The starting design is a nanobody (VHH) modelled against a bacterial papain-family cysteine protease, possibly a single domain of a larger protein. It sits with all three CDRs and a little framework against a patch made mostly of strands and loops.

Target sequence: MAQHLNQMKGCLASGYPFIIGFAVYESFESKKVAETGHAPMPAHAEKMLGGHCVLVVGYDDAHQRFILRNSWGVAWGMEGYFTLPYGYLMDPNLSSDFWTIRLVAA

Starting nanobody: QVQLQESGGGLVQPGGSLRLSCAASGFIEDILAMRWYRQAPGEEREFVAFIFIAVGITNYADSVKGRFTISRDNGKNTLYLQMNSLKPEDTAVYFCVAQSLNGPDSWGQGTQVTVSS

Numbering runs sequentially along each chain, with no antibody scheme. The binder's CDR2 covers a largely hydrophobic surface formed by target V57, I67, M78 and Y81. CDR1 reaches target H63, M78 and E79, while CDR3 lies against target T36, H38, H63, R65 and M78. All the structures and outcomes here come from computation, and none has been checked at the bench. Each trial makes one substitution in the best design so far, which I call the reference.

Trial 1 is I57V in CDR2, where the isoleucine rests on target V57 and Y81. The variant is a poorer predicted binder. Valine keeps the contact with target Y81 but loses target V57, probably because it is one carbon shorter. A new contact between binder V55 and target G58 does not make up for it.

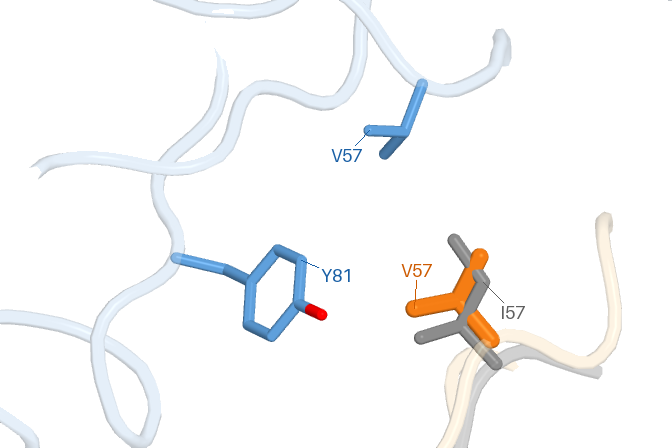
Binder I57V beside target V57 and Y81, with the old side chain in gray, the new one in orange and target residues in blue. Each close-up shows one of several predicted models, with close polar atoms joined by dashes; the text counts only contacts that most of the models share.

In trial 2, L32N replaces a CDR1 leucine that lies against target H63 and M78. This design is predicted to bind far worse, and it cannot be placed reliably on the target. Asparagine is close to leucine in size but polar, which suggests that the spot needs a nonpolar side chain.

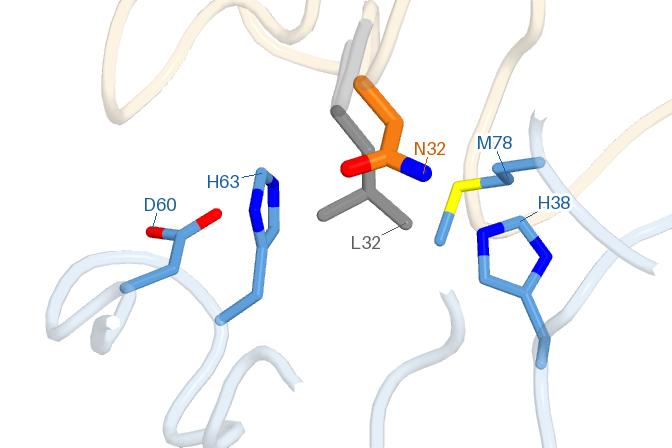
L32N shown with target H38, D60, H63 and M78.

Trial 3 moves to CDR3 with L101Y. The leucine nestles among target H38, H63 and R65. The result is a much poorer predicted binder, with no dependable binding geometry. A long, rigid ring may be hard to accommodate among those three side chains.

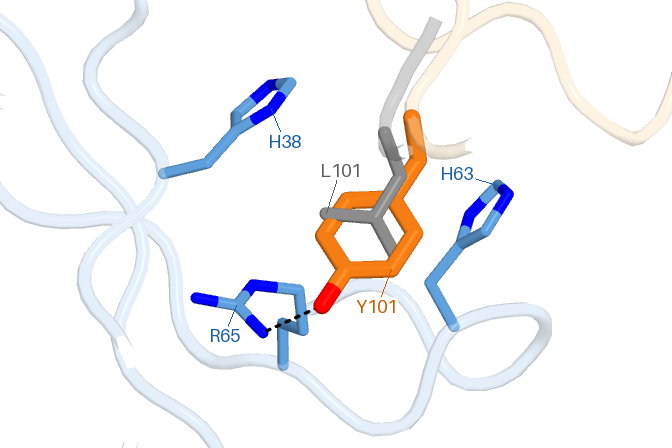
L101Y among target H38, H63 and R65.

Q99R, in trial 4, changes a CDR3 glutamine that hydrogen bonds to the backbone of target T36 and leans on target M78. With arginine, the nanobody is predicted to bind much worse, and its placement becomes uncertain. Arginine can donate hydrogen bonds too, but it is probably too long here, and its charge may be unwelcome.

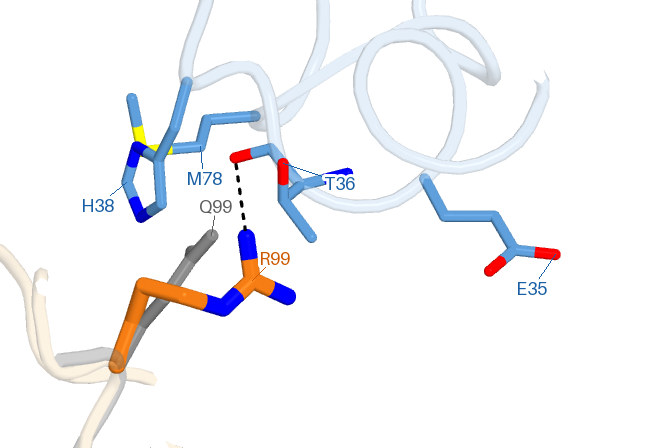
Q99R near target E35, T36, H38 and M78.

Trial 5 is R35Y, at the CDR1 arginine that forms a salt bridge with target E79. It gives a far poorer predicted binder whose contacts cannot be read with confidence. Tyrosine has no positive charge, and the interface as it stands may have too little support elsewhere to spare the ion pair.

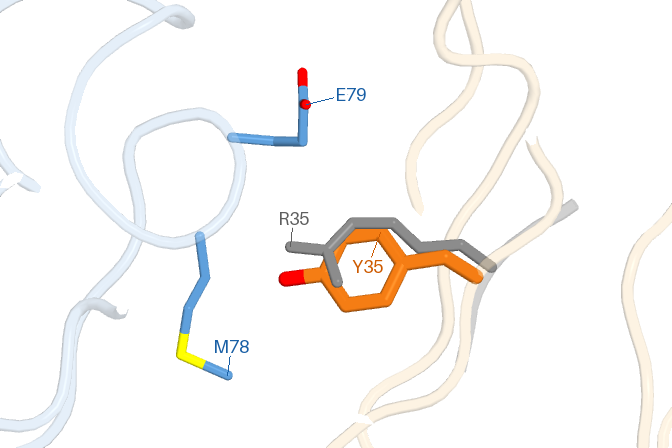
R35Y next to target M78 and E79.

Trial 6 makes S100A in CDR3, where the serine hydrogen bonds to target H38 through its backbone. The variant is predicted to bind about as well as the reference, and the substitution is not kept. Alanine makes the same backbone bond, so the serine hydroxyl appears to add little.

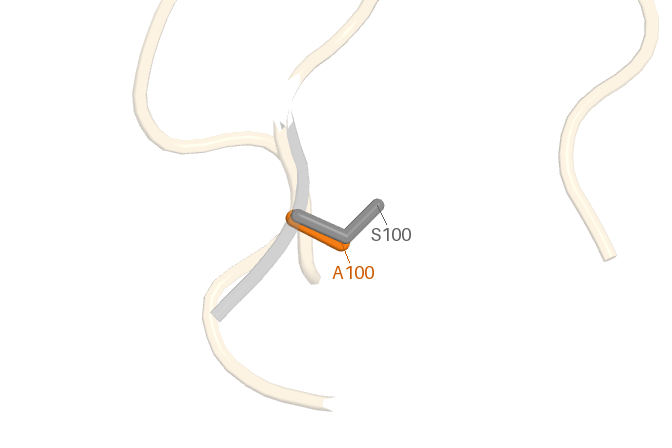
S100A, with no target residue near enough to draw.

In trial 7, F50H alters a CDR2 phenylalanine lying against target M78 and E79. The histidine version is predicted to bind worse. Its smaller, more polar ring only grazes those two residues, and likely makes a less suitable partner for the greasy methionine side chain.

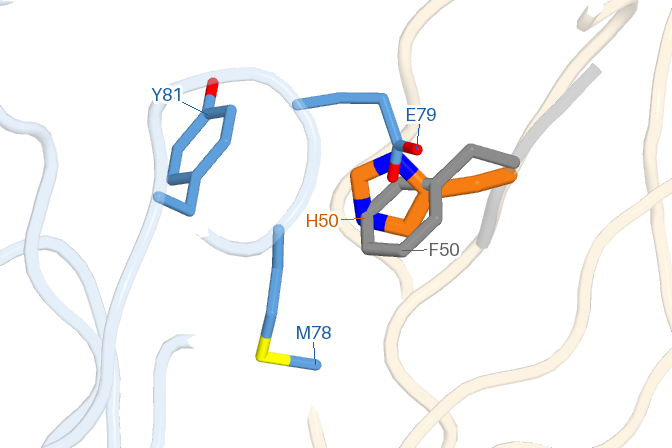
F50H with target M78, E79 and Y81.

Trial 8, L101H, returns to the leucine held among target H38, H63 and R65. This is a far poorer predicted binder, and no trustworthy pose emerges. Histidine and tyrosine both put a flat ring with polar atoms here, so the site seems to prefer leucine's aliphatic shape.

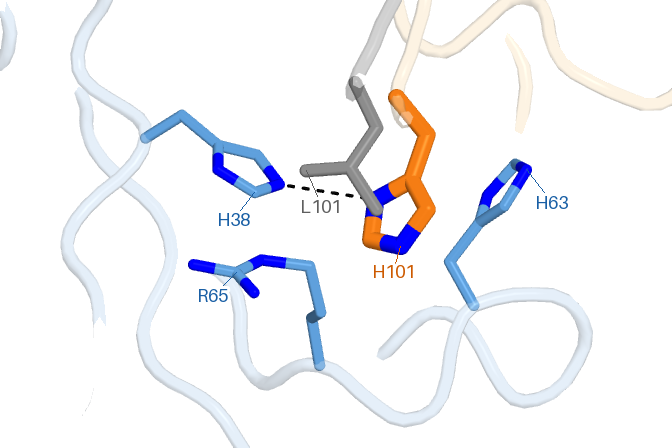
L101H beside target H38, H63 and R65.

Trial 9 is L32I, at the CDR1 leucine touching target H63 and M78. The variant is a better predicted binder and becomes the reference. Isoleucine brushes target H38, D60, H63, R65, M78 and T83 without pressing closely on any. Unlike asparagine it keeps the position hydrophobic, but these light contacts do not explain its advantage over leucine.

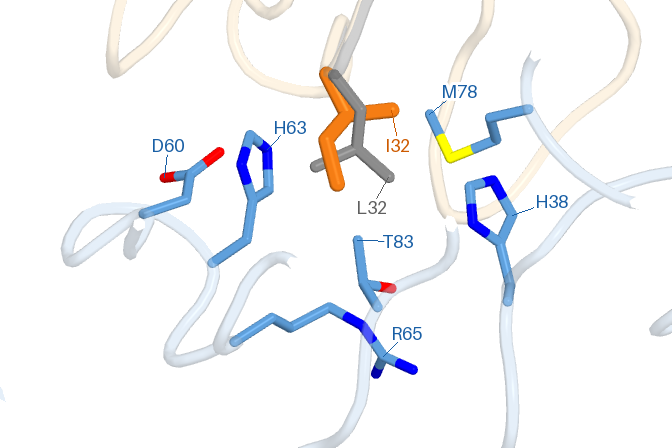
L32I surrounded by target H38, D60, H63, R65, M78 and T83.

Trial 10 applies Q99R with L32I in place. The glutamine now hydrogen bonds to target H38 as well as the target T36 backbone, and lies against target H38 and M78. Once more the design is predicted to bind far worse, with no reliable placement. The likely reason is unchanged: a long, charged side chain cannot stand in for a neutral amide here.

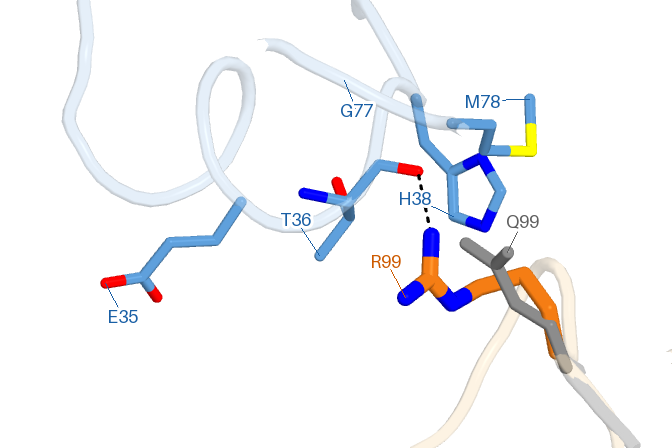
Q99R with target E35, T36, H38, G77 and M78.

In trial 11, D30T replaces a CDR1 aspartate that only skims target H63. The outcome is a poorer predicted binder. Yet the threonine's backbone hydrogen bonds to target H63, and binder I32 settles against that same histidine. The contacts do not account for the result, a reminder that an added hydrogen bond need not improve a design.

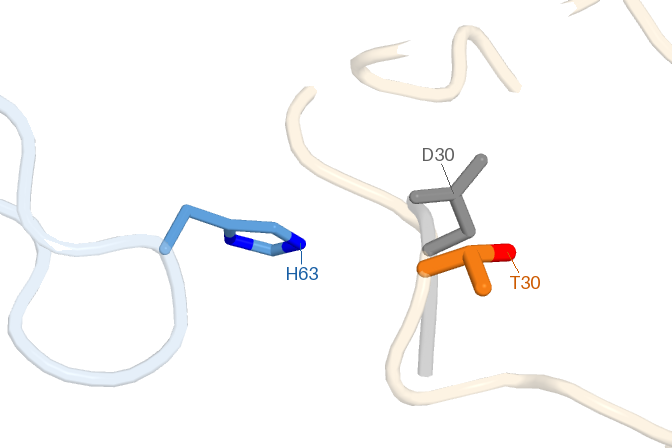
D30T next to target H63.

Trial 12 is F52I in CDR2, where the phenylalanine covers target I67, M78 and Y81. This variant is predicted to bind better, so F52I joins L32I in the reference. Isoleucine reaches the same residues, while the surrounding contacts shift. Binder A33 meets target M78, binder V55 meets target G58, and the binder D30 backbone bonds to target H63. Hydrogen bonds are lost from binder N59 to the target E79 backbone and from the binder S100 backbone to target H38. A smaller hydrophobic side chain may let the neighboring loops seat more comfortably.

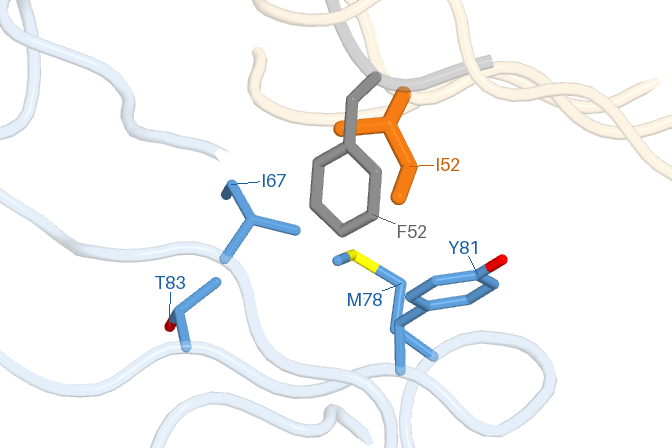
F52I against target I67, M78, Y81 and T83.

Trial 13 brings Q99N, at the glutamine that bonds to target H38 and the target T36 backbone and rests on target M78. Asparagine gives a better predicted binder and is carried forward. It preserves all those interactions with one methylene fewer. Elsewhere, binder I32 gains contact with target M78 and binder F50 with target Y81, while binder A33 and I52 come away from target M78 and binder D30 loses its bond to target H63. The shorter amide plausibly does the same job with less flexibility to give up, which also fits the intolerance of arginine.

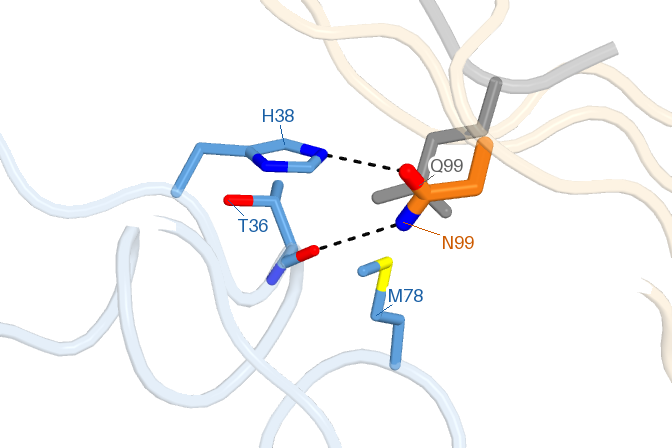
Q99N with target T36, H38 and M78.

In trial 14, F50R replaces the phenylalanine that now spans target M78, E79 and Y81. The design is predicted to bind much worse, and its position on the target is unresolved. Arginine might seem a natural partner for target E79, but as with histidine, losing nonpolar cover over target M78 probably matters more.

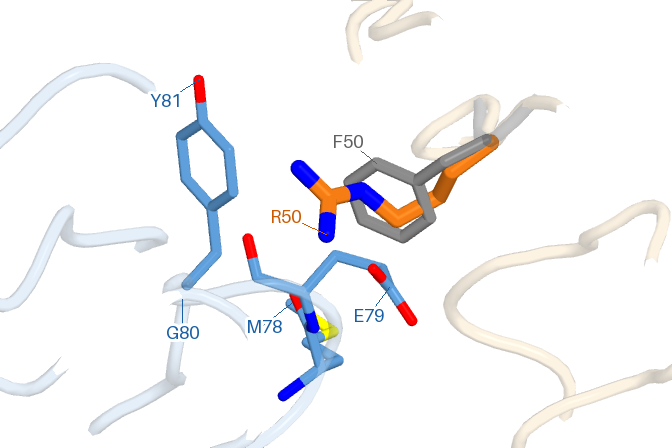
F50R, laid onto the reference's pose, with target M78, E79, G80 and Y81.

Trial 15 repeats R35Y in the current reference, where the arginine both lies against target E79 and forms a salt bridge with it. This time the variant is a roughly equal predicted binder, and the reference keeps arginine. Tyrosine makes only glancing contact with target G77, M78 and E79, so it offers no obvious replacement for the salt bridge. More likely, the substitutions adopted since trial 5 have together made the interface less dependent on that bridge.

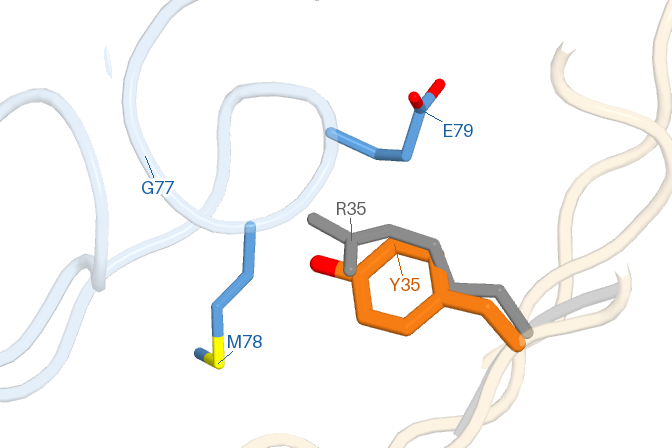
R35Y near target G77, M78 and E79.

Trial 16 revisits S100A, with the serine now just brushing target H38. The nanobody is predicted to bind about the same, and serine stays. Alanine restores the backbone hydrogen bond to target H38, which suggests that neither this bond nor the hydroxyl counts for much.

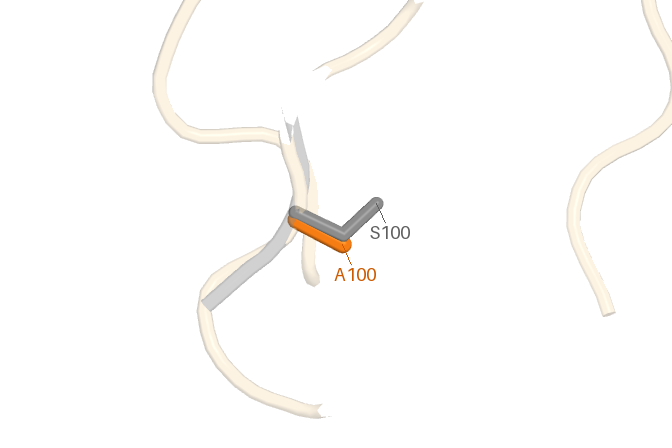
S100A on its own, as no target residue lies close enough to show.

Trial 17 is F50I, at the phenylalanine over target M78, E79 and Y81. It yields a comparable predicted binder and is not adopted. Isoleucine holds on to target M78 and E79 but loses target Y81, while binder R35 gains a hydrogen bond to the target G77 backbone. Set beside histidine and arginine, this implies that the position needs hydrophobicity more than an aromatic ring.

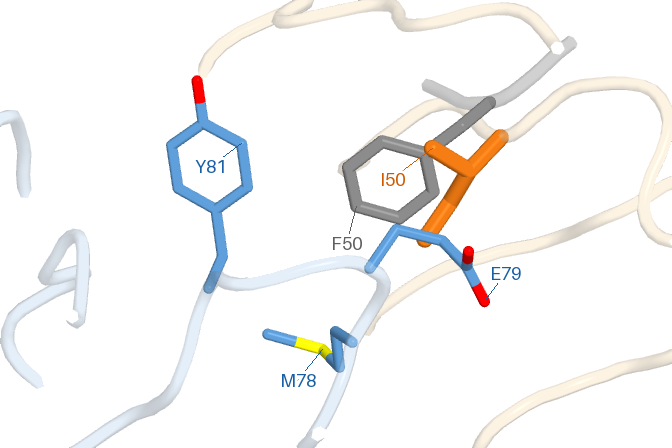
F50I beside target M78, E79 and Y81.

The best design overall is L32I/F52I/Q99N, a far better predicted binder than the start, with a confidently modelled interface.

Final nanobody: QVQLQESGGGLVQPGGSLRLSCAASGFIEDIIAMRWYRQAPGEEREFVAFIIIAVGITNYADSVKGRFTISRDNGKNTLYLQMNSLKPEDTAVYFCVANSLNGPDSWGQGTQVTVSS

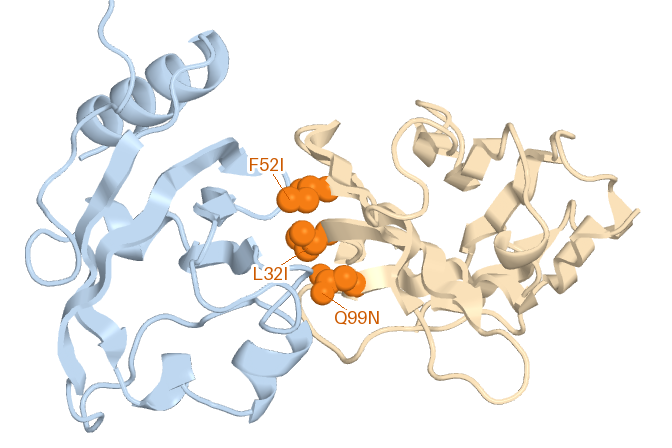
The whole final complex, with the target in pale blue, the binder in pale orange and the L32I/F52I/Q99N side chains as orange spheres.

For this target, the predictions favor hydrophobic cover over target M78 and the adjoining V57, I67 and Y81. On the binder, that means isoleucine at 32 and 52, phenylalanine or isoleucine at 50, and isoleucine in preference to the shorter valine at 57. Binder position 101 favors leucine against target H38, H63 and R65.

Among the polar contacts, the predictions favor a short, neutral amide at binder 99, bonding to target H38 and the target T36 backbone. Target E79 is met by a salt bridge from binder R35, supported in the final design by a hydrogen bond from framework Y37 and contact with framework F47. Arginine is the safer choice at 35, although the improved interface tolerates tyrosine. Binder 100 accepts serine or alanine, and binder 30 does better with aspartate than threonine. The changes to avoid in the binder are polar or charged side chains at 32 and 50, polar rings at 101, and arginine at 99.